# Substitutions in a nanobody against endoribonuclease YoeB

The target was the bacterial endoribonuclease YoeB: MAMKAAKKLADGMRGGKKMIFTEQAFDEYQYFLTQDPKTIKKINKLLKEVFRTPFEGTGKPELQAGLDGGWSRRIDSANRMIYFPEGNGDVTIAQLRYHYMKSMTS

The starting nanobody, numbered sequentially, was: QVQLVESGGGLVQAEGSLRLSCLVSGDVVNIFIMGWYRQAPGKQREFVARIFGDGTTGYADSVRGRFTISKDNSKKTLYLQMGSLQPEDTAVYYCRLNSGGDYWGQGTQVTVSS

Here is the predicted structure of the unmutated complex.
């Protein structure tokens, strides 16, 4: 089920293209909003880039071989943005905290 | 020793429907993503649909609106409900699991006749 907050963010954009947050990514976004305001500025910049140019830009965009079409961008030394460009121009944001490998081990 | 076994494939008329299942066996924890891929003869394997642990889904453009991915965690089963099938959907369909390792099923054949 798509994140309701992600749908609201995307509704401000023309043409039906959306940015979709998983529950995990939305919870992590709220964590940065309240606990790390300077990192949230980087995250917001990356979100705009990912939506417009999902395969190029800052943060060293990299296709992740272990994911089904998943990409990463570096937020900082500890955190990566994991996202999934969809074929219709939508982008799903799946994770913002830590590396995706760390979240899979617990 | 994680195994994925697909079933539910077969021959169906155009505009028909099929439901594929993927049974996951073995010790799997913290599933990040599961998905379906397909491969037609002479073509590269292509993405069809994915589902995250929280139920968020994604689809290839060619199937969006016609196919629905879902899962039943209690049965350890991933599903693909395929509707409005067309001959170009003919392929071997593969289940994929990403959970600390990358696992693939053996595939199930779907054939759509006109």
């Amino acid at each position: 089920m798509a994140m309701k907050a992600a749908k609201k963010l995307a509704d401000g954009m023309r043409g039906g293209k959306k940015m979709i947050f998983t529950e995990q990514a939305f919870d992590e976004y709220q964590y940065f909003l309240t606990q790390d305001p300077k990192t949230i500025k980087k995250i917001n910049k990356l979100l705009k880039e990912v939506f417009r140019t999902p395969f190029e830009g800052t943060g060293k965009p990299e296709l992740q071989a272990g994911l089904d079409g998943g990409w990463s961008r570096r937020i900082d030394s500890a955190n990566r943005m994991i996202y999934f460009p969809e074929g219709n121009g939508d982008v799903t944001i799946a994770q913002l905290r830590y590396h995706y490998m760390k979240s899979m081990t617990s | 020793q994680v195994q994925l076994v697909e079933s539910g494939g077969g021959l169906v008329q155009a505009e028909g429907s099929l439901r594929l299942s993927c049974l996951v066996s073995g010790d799997v924890v913290n599933i990040f993503i599961m998905g379906w891929y397909r491969q037609a003869p002479g073509k590269q394997r292509e993405f069809v649909a994915r589902i995250f642990g929280d139920g968020t889904t994604g689809y290839a453009d060619s199937v969006r609106g016609r196919f629905t991915i879902s899962k039943d965690n209690s049965k350890k089963t991933l599903y693909l409900q395929m509707g409005s099938l067309q001959p170009e959907d003919t392929a071997v369909y593969y289940c994929r699991l990403n959970s600390g390792g990358d696992y693939w099923g053996q595939g199930t054949q779907v054939t759509v006749s006109s």

Nothing was tested at the bench, so all structures and effects on binding are model predictions.

## Binder positions 50 and 52 and the target's strands

With R50L, predicted affinity fell sharply. The binder's Arg50 had formed a salt bridge with target Glu86, hydrogen-bonded to the backbone of Asp68 and rested against Phe84. Leucine cannot make either polar interaction, which may be why this mutant could not be placed reliably.

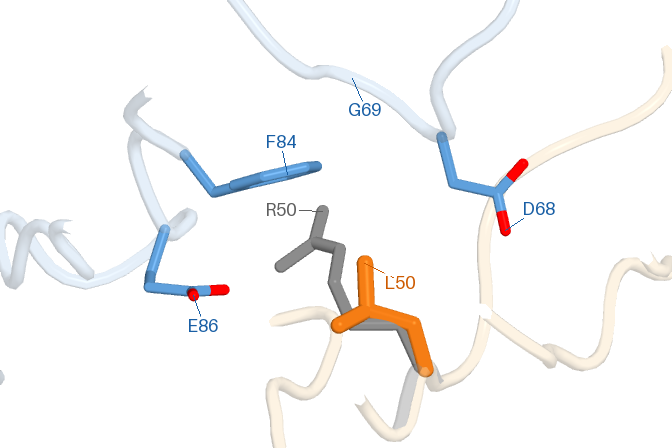
R50L laid onto the earlier pose near target Asp68, Phe84 and Glu86, with the old side chain gray, the new one orange and target residues blue. Throughout, dashed lines are the polar contacts of just the one model drawn; a bond that most other predictions lack is treated as absent in the text.

The combination G35Y, F52M and D54Y was computed to be strongly unfavorable. Binder Gly35 had made no consistent contact, Phe52 had covered target Thr22, Phe84, Thr92 and Ala94, and Asp54 had hydrogen-bonded to the backbone of Glu23. No dependable pose emerged, and no single substitution could be blamed.

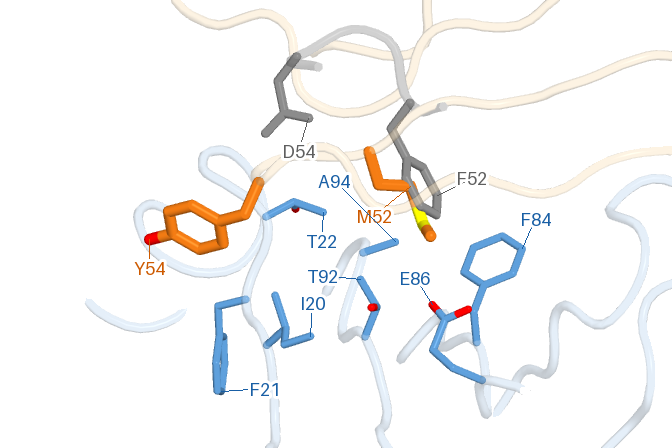
F52M and D54Y near target Thr22, Phe84, Glu86 and Thr92.

F52I alone sent computed binding far down and left the pose uncertain. Isoleucine is hydrophobic too, but its shorter, branched side chain probably could not cover the surface from target Thr22 to Ala94 as a flat ring had.

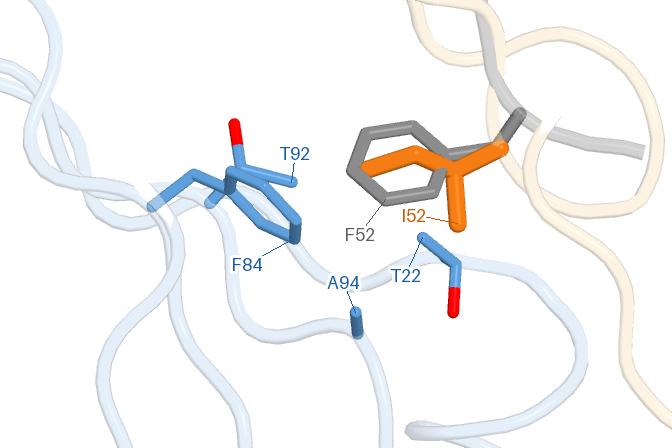
F52I with target Thr22, Phe84, Thr92 and Ala94.

## In and beside CDR1

Predicted affinity was lower with F32G. The binder's Phe32 had lain against target Leu67, Ala94 and Met104. Glycine leaves no side chain to fill that nonpolar patch, a plausible reason why the complex was no longer well defined.

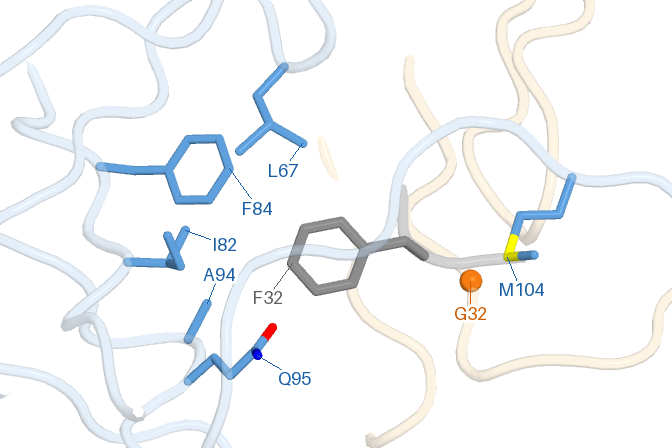
F32G with target Leu67, Ile82, Ala94 and Met104.

G35D was predicted to be very harmful. Binder Gly35 had no contacts to lose, and the mutant gave no trustworthy pose to inspect. A side chain here may crowd its neighbors, which would also fit the earlier tyrosine, and an acid could additionally repel target Asp68.

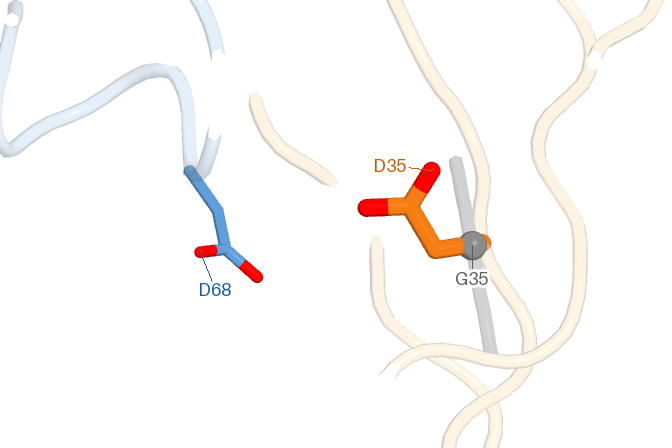
G35D and target Asp68.

I33F raised predicted affinity and became the incumbent. Binder Ile33 had touched target Phe84, whereas the new ring met Leu67 and the pose shifted. Binder Arg96 replaced Asn98 in hydrogen-bonding to the backbone of target Gly66, and binder Asp61 lost its bond to the backbone of Asn88. The larger side chain may have suited this hydrophobic surface better, although the rearrangement could also have contributed.

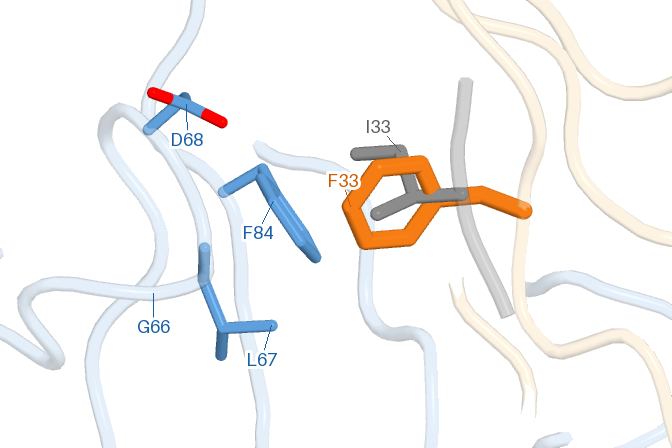
I33F with target Gly66, Leu67, Asp68 and Phe84.

## Along CDR2

Made on the new incumbent, F52Q gave a much lower predicted affinity and no convincing pose. A flexible, polar amide was presumably a poor replacement for the ring that had covered target Phe84 and its neighbors.

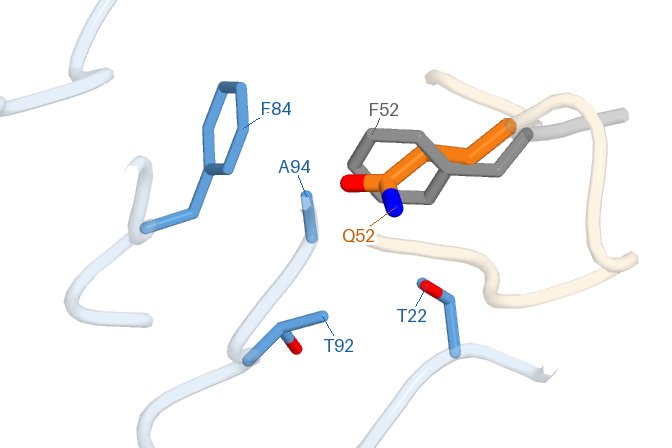
F52Q laid onto the earlier pose, with target Thr22, Phe84, Thr92 and Ala94.

D54N was computed to be highly unfavorable. Binder Asp54 had touched target Thr22 and Glu23 and bonded to the latter's backbone, despite the two acids lying close together. Asparagine removes that repulsion with little change in size, yet the pose became unreliable. Perhaps the carboxylate was the better acceptor for the backbone NH.

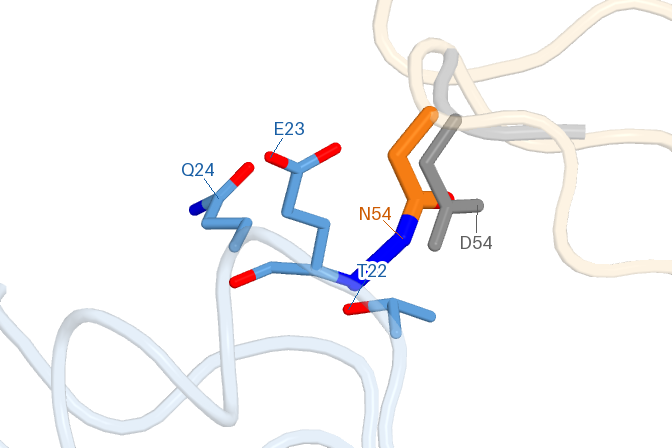
D54N with target Thr22, Glu23 and Gln24.

Computed binding went down with G58S. Binder Gly58 had only grazed target Glu86, while serine hydrogen-bonded to it, and binder Asp61 regained its bond to the backbone of Asn88. These added contacts did not explain the result, and showed that extra hydrogen bonds need not improve a prediction.

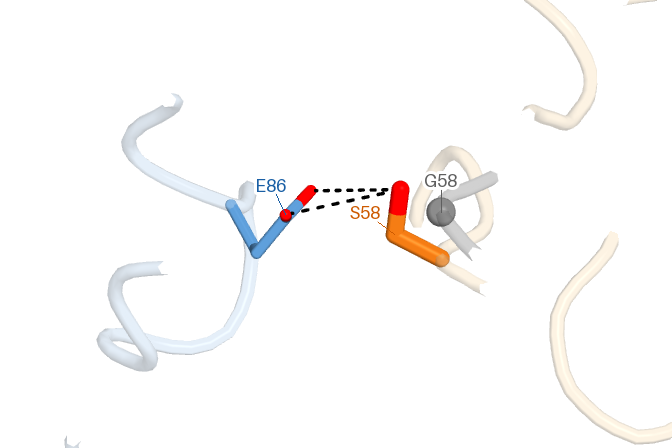
G58S and target Glu86.

F52Y caused a steep fall in predicted affinity, with no credible pose. Tyrosine adds only a hydroxyl to the binder's ring, so that group may have been awkward to accommodate on the target's strands.

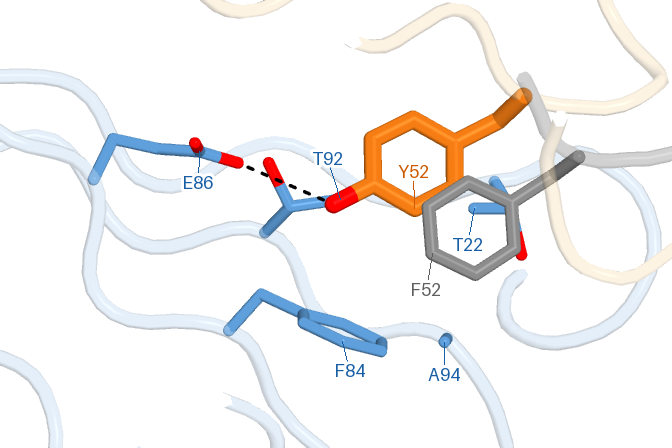
F52Y with target Thr22, Phe84, Glu86, Thr92 and Ala94.

R50Q was also predicted to be severely harmful, and its placement was uncertain. In the incumbent, Arg50 lay against target Phe84 and paired with Glu86. Glutamine can form hydrogen bonds but is shorter and neutral, so together with leucine it suggested that charge and reach mattered here.

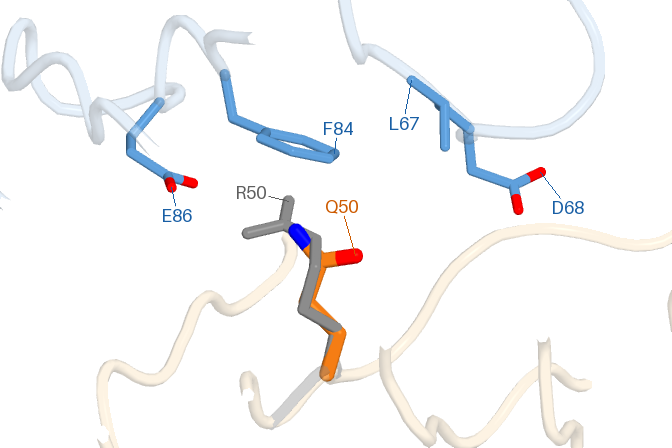
R50Q laid onto the earlier pose, with target Asp68, Phe84 and Glu86.

When F52Y was combined with T56P and N98H, predicted affinity was lower than the incumbent's. This time Tyr52 kept the contacts of Phe52, so the hydroxyl was not an absolute obstacle. Binder Pro56 reached target Ile20 as well as Thr22, and His98, in CDR3, kept asparagine's hydrogen bond to target Tyr100 while also leaning against it. Binder Phe32 gained target Gln95, and Asp61 lost Gly87. The drop was smaller than for F52Y alone, but neither companion could be credited individually.

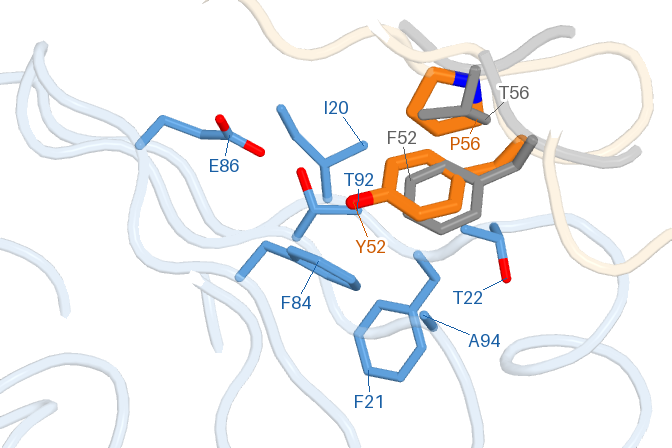
F52Y and T56P with target Ile20, Thr22, Phe84, Thr92 and Ala94.

## CDR3 and the edges of the interface

D102S was computed to be favorable and was carried forward. Binder Asp102 had only brushed target Met104, and serine made no lasting contact. Elsewhere, binder Phe33 reached target Asp68, Asp61 bonded to the backbone of Asn88, and Asn98 took back the Gly66 backbone bond from Arg96. Any benefit was probably indirect, perhaps through how CDR3 settled.

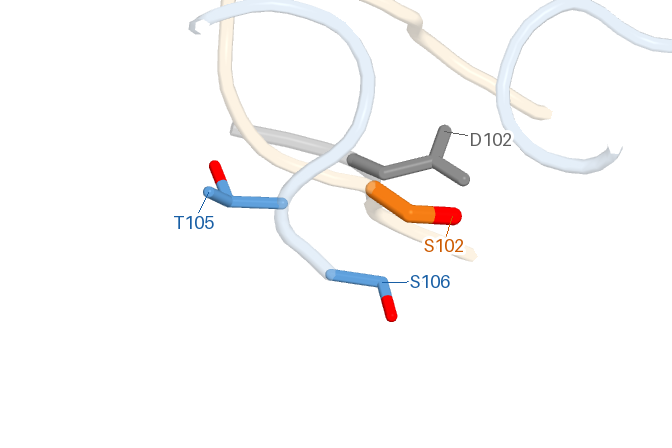
D102S near target Thr105 and Ser106, with the old binder laid onto the new pose.

With D54T, in CDR2, predicted affinity fell. Threonine still touched target Glu23 but lost aspartate's backbone hydrogen bond and its contact with Thr22. Binder Phe33 also left target Asp68, while Asp61 gained contact with Asn88 and Arg96 bonded to Gly66. The drop was milder than with asparagine, but again pointed to the value of aspartate's backbone bond.

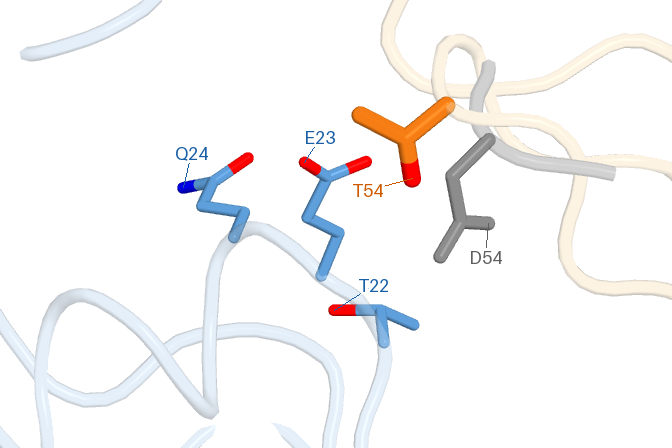
D54T with target Thr22, Glu23 and Gln24.

Together, V29S, S99G and G101D gave higher predicted affinity, and this mutant became the incumbent. Binder Val29 in CDR1 and Ser99 in CDR3 had made no regular contact, and Gly101 had just skimmed target Lys102. None of the replacements engaged the target consistently, and binder Phe33 lost its contact with Asp68. The contacts did not account for the gain; altered loop flexibility was one possibility.

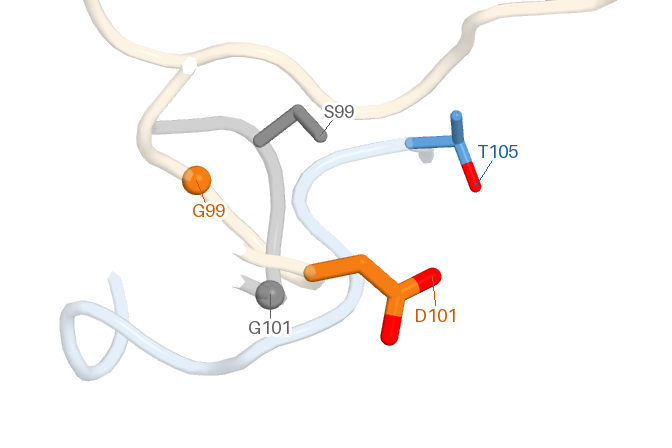
S99G and G101D near target Thr105.

R50N, R96K and G100W together drove computed binding far down, leaving no reliable pose. Binder Arg50 and Arg96 had formed salt bridges with target Glu86 and Asp68, respectively, and Gly100 had lightly touched target Met101. Losing Arg50 could have been enough, given the earlier mutants, so the effects of lysine and tryptophan remained unknown.

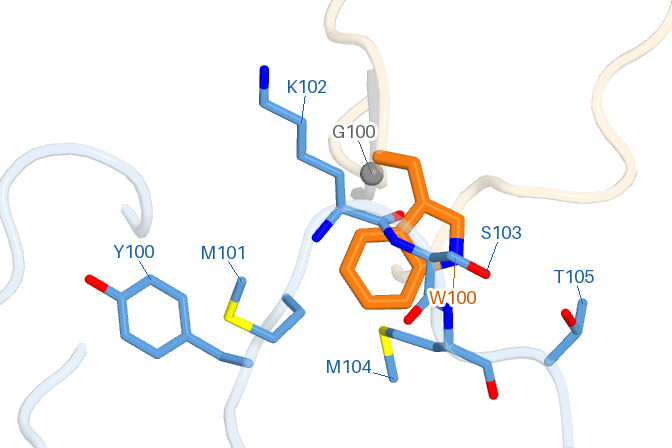
G100W laid onto the earlier pose, with target Tyr100, Met101, Lys102 and Met104.

## The interface as a whole

The best design carried V29S, I33F, S99G, G101D and D102S. Its predicted affinity was far higher than the starting nanobody's, and its interface was modelled with confidence.

Final sequence: QVQLVESGGGLVQAEGSLRLSCLVSGDVSNIFFMGWYRQAPGKQREFVARIFGDGTTGYADSVRGRFTISKDNSKKTLYLQMGSLQPEDTAVYYCRLNGGDSYWGQGTQVTVSS

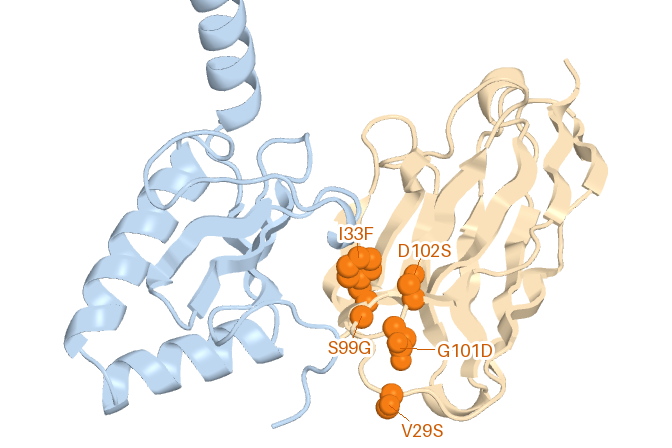
The final complex, with the target pale blue, the binder pale orange and side chains that differ from the start as orange spheres.

The predictions favored three binder phenylalanines over the target's largely nonpolar surface: Phe32 against Leu67, Ile82, Ala94 and Met104, Phe33 against Leu67 and Phe84, and Phe52 against Thr22, Phe84, Thr92 and Ala94.

Around them, the models preferred binder Arg50 paired with target Glu86, and binder Asp54 bonded to the backbone of Glu23. Target Asp68 was held by a salt bridge from binder Arg96 and hydrogen bonds from Tyr37 and Asn98, though none of those three was changed in isolation.

The changes to avoid, by these predictions, were neutral residues at binder position 50, loss of the ring at 32, replacement of Phe52 (even by tyrosine) or Asp54, and the side chains tried at Gly35 and Gly58. There was more room for change at the periphery, where the favored designs had small or polar residues at binder positions 29, 99, 101 and 102.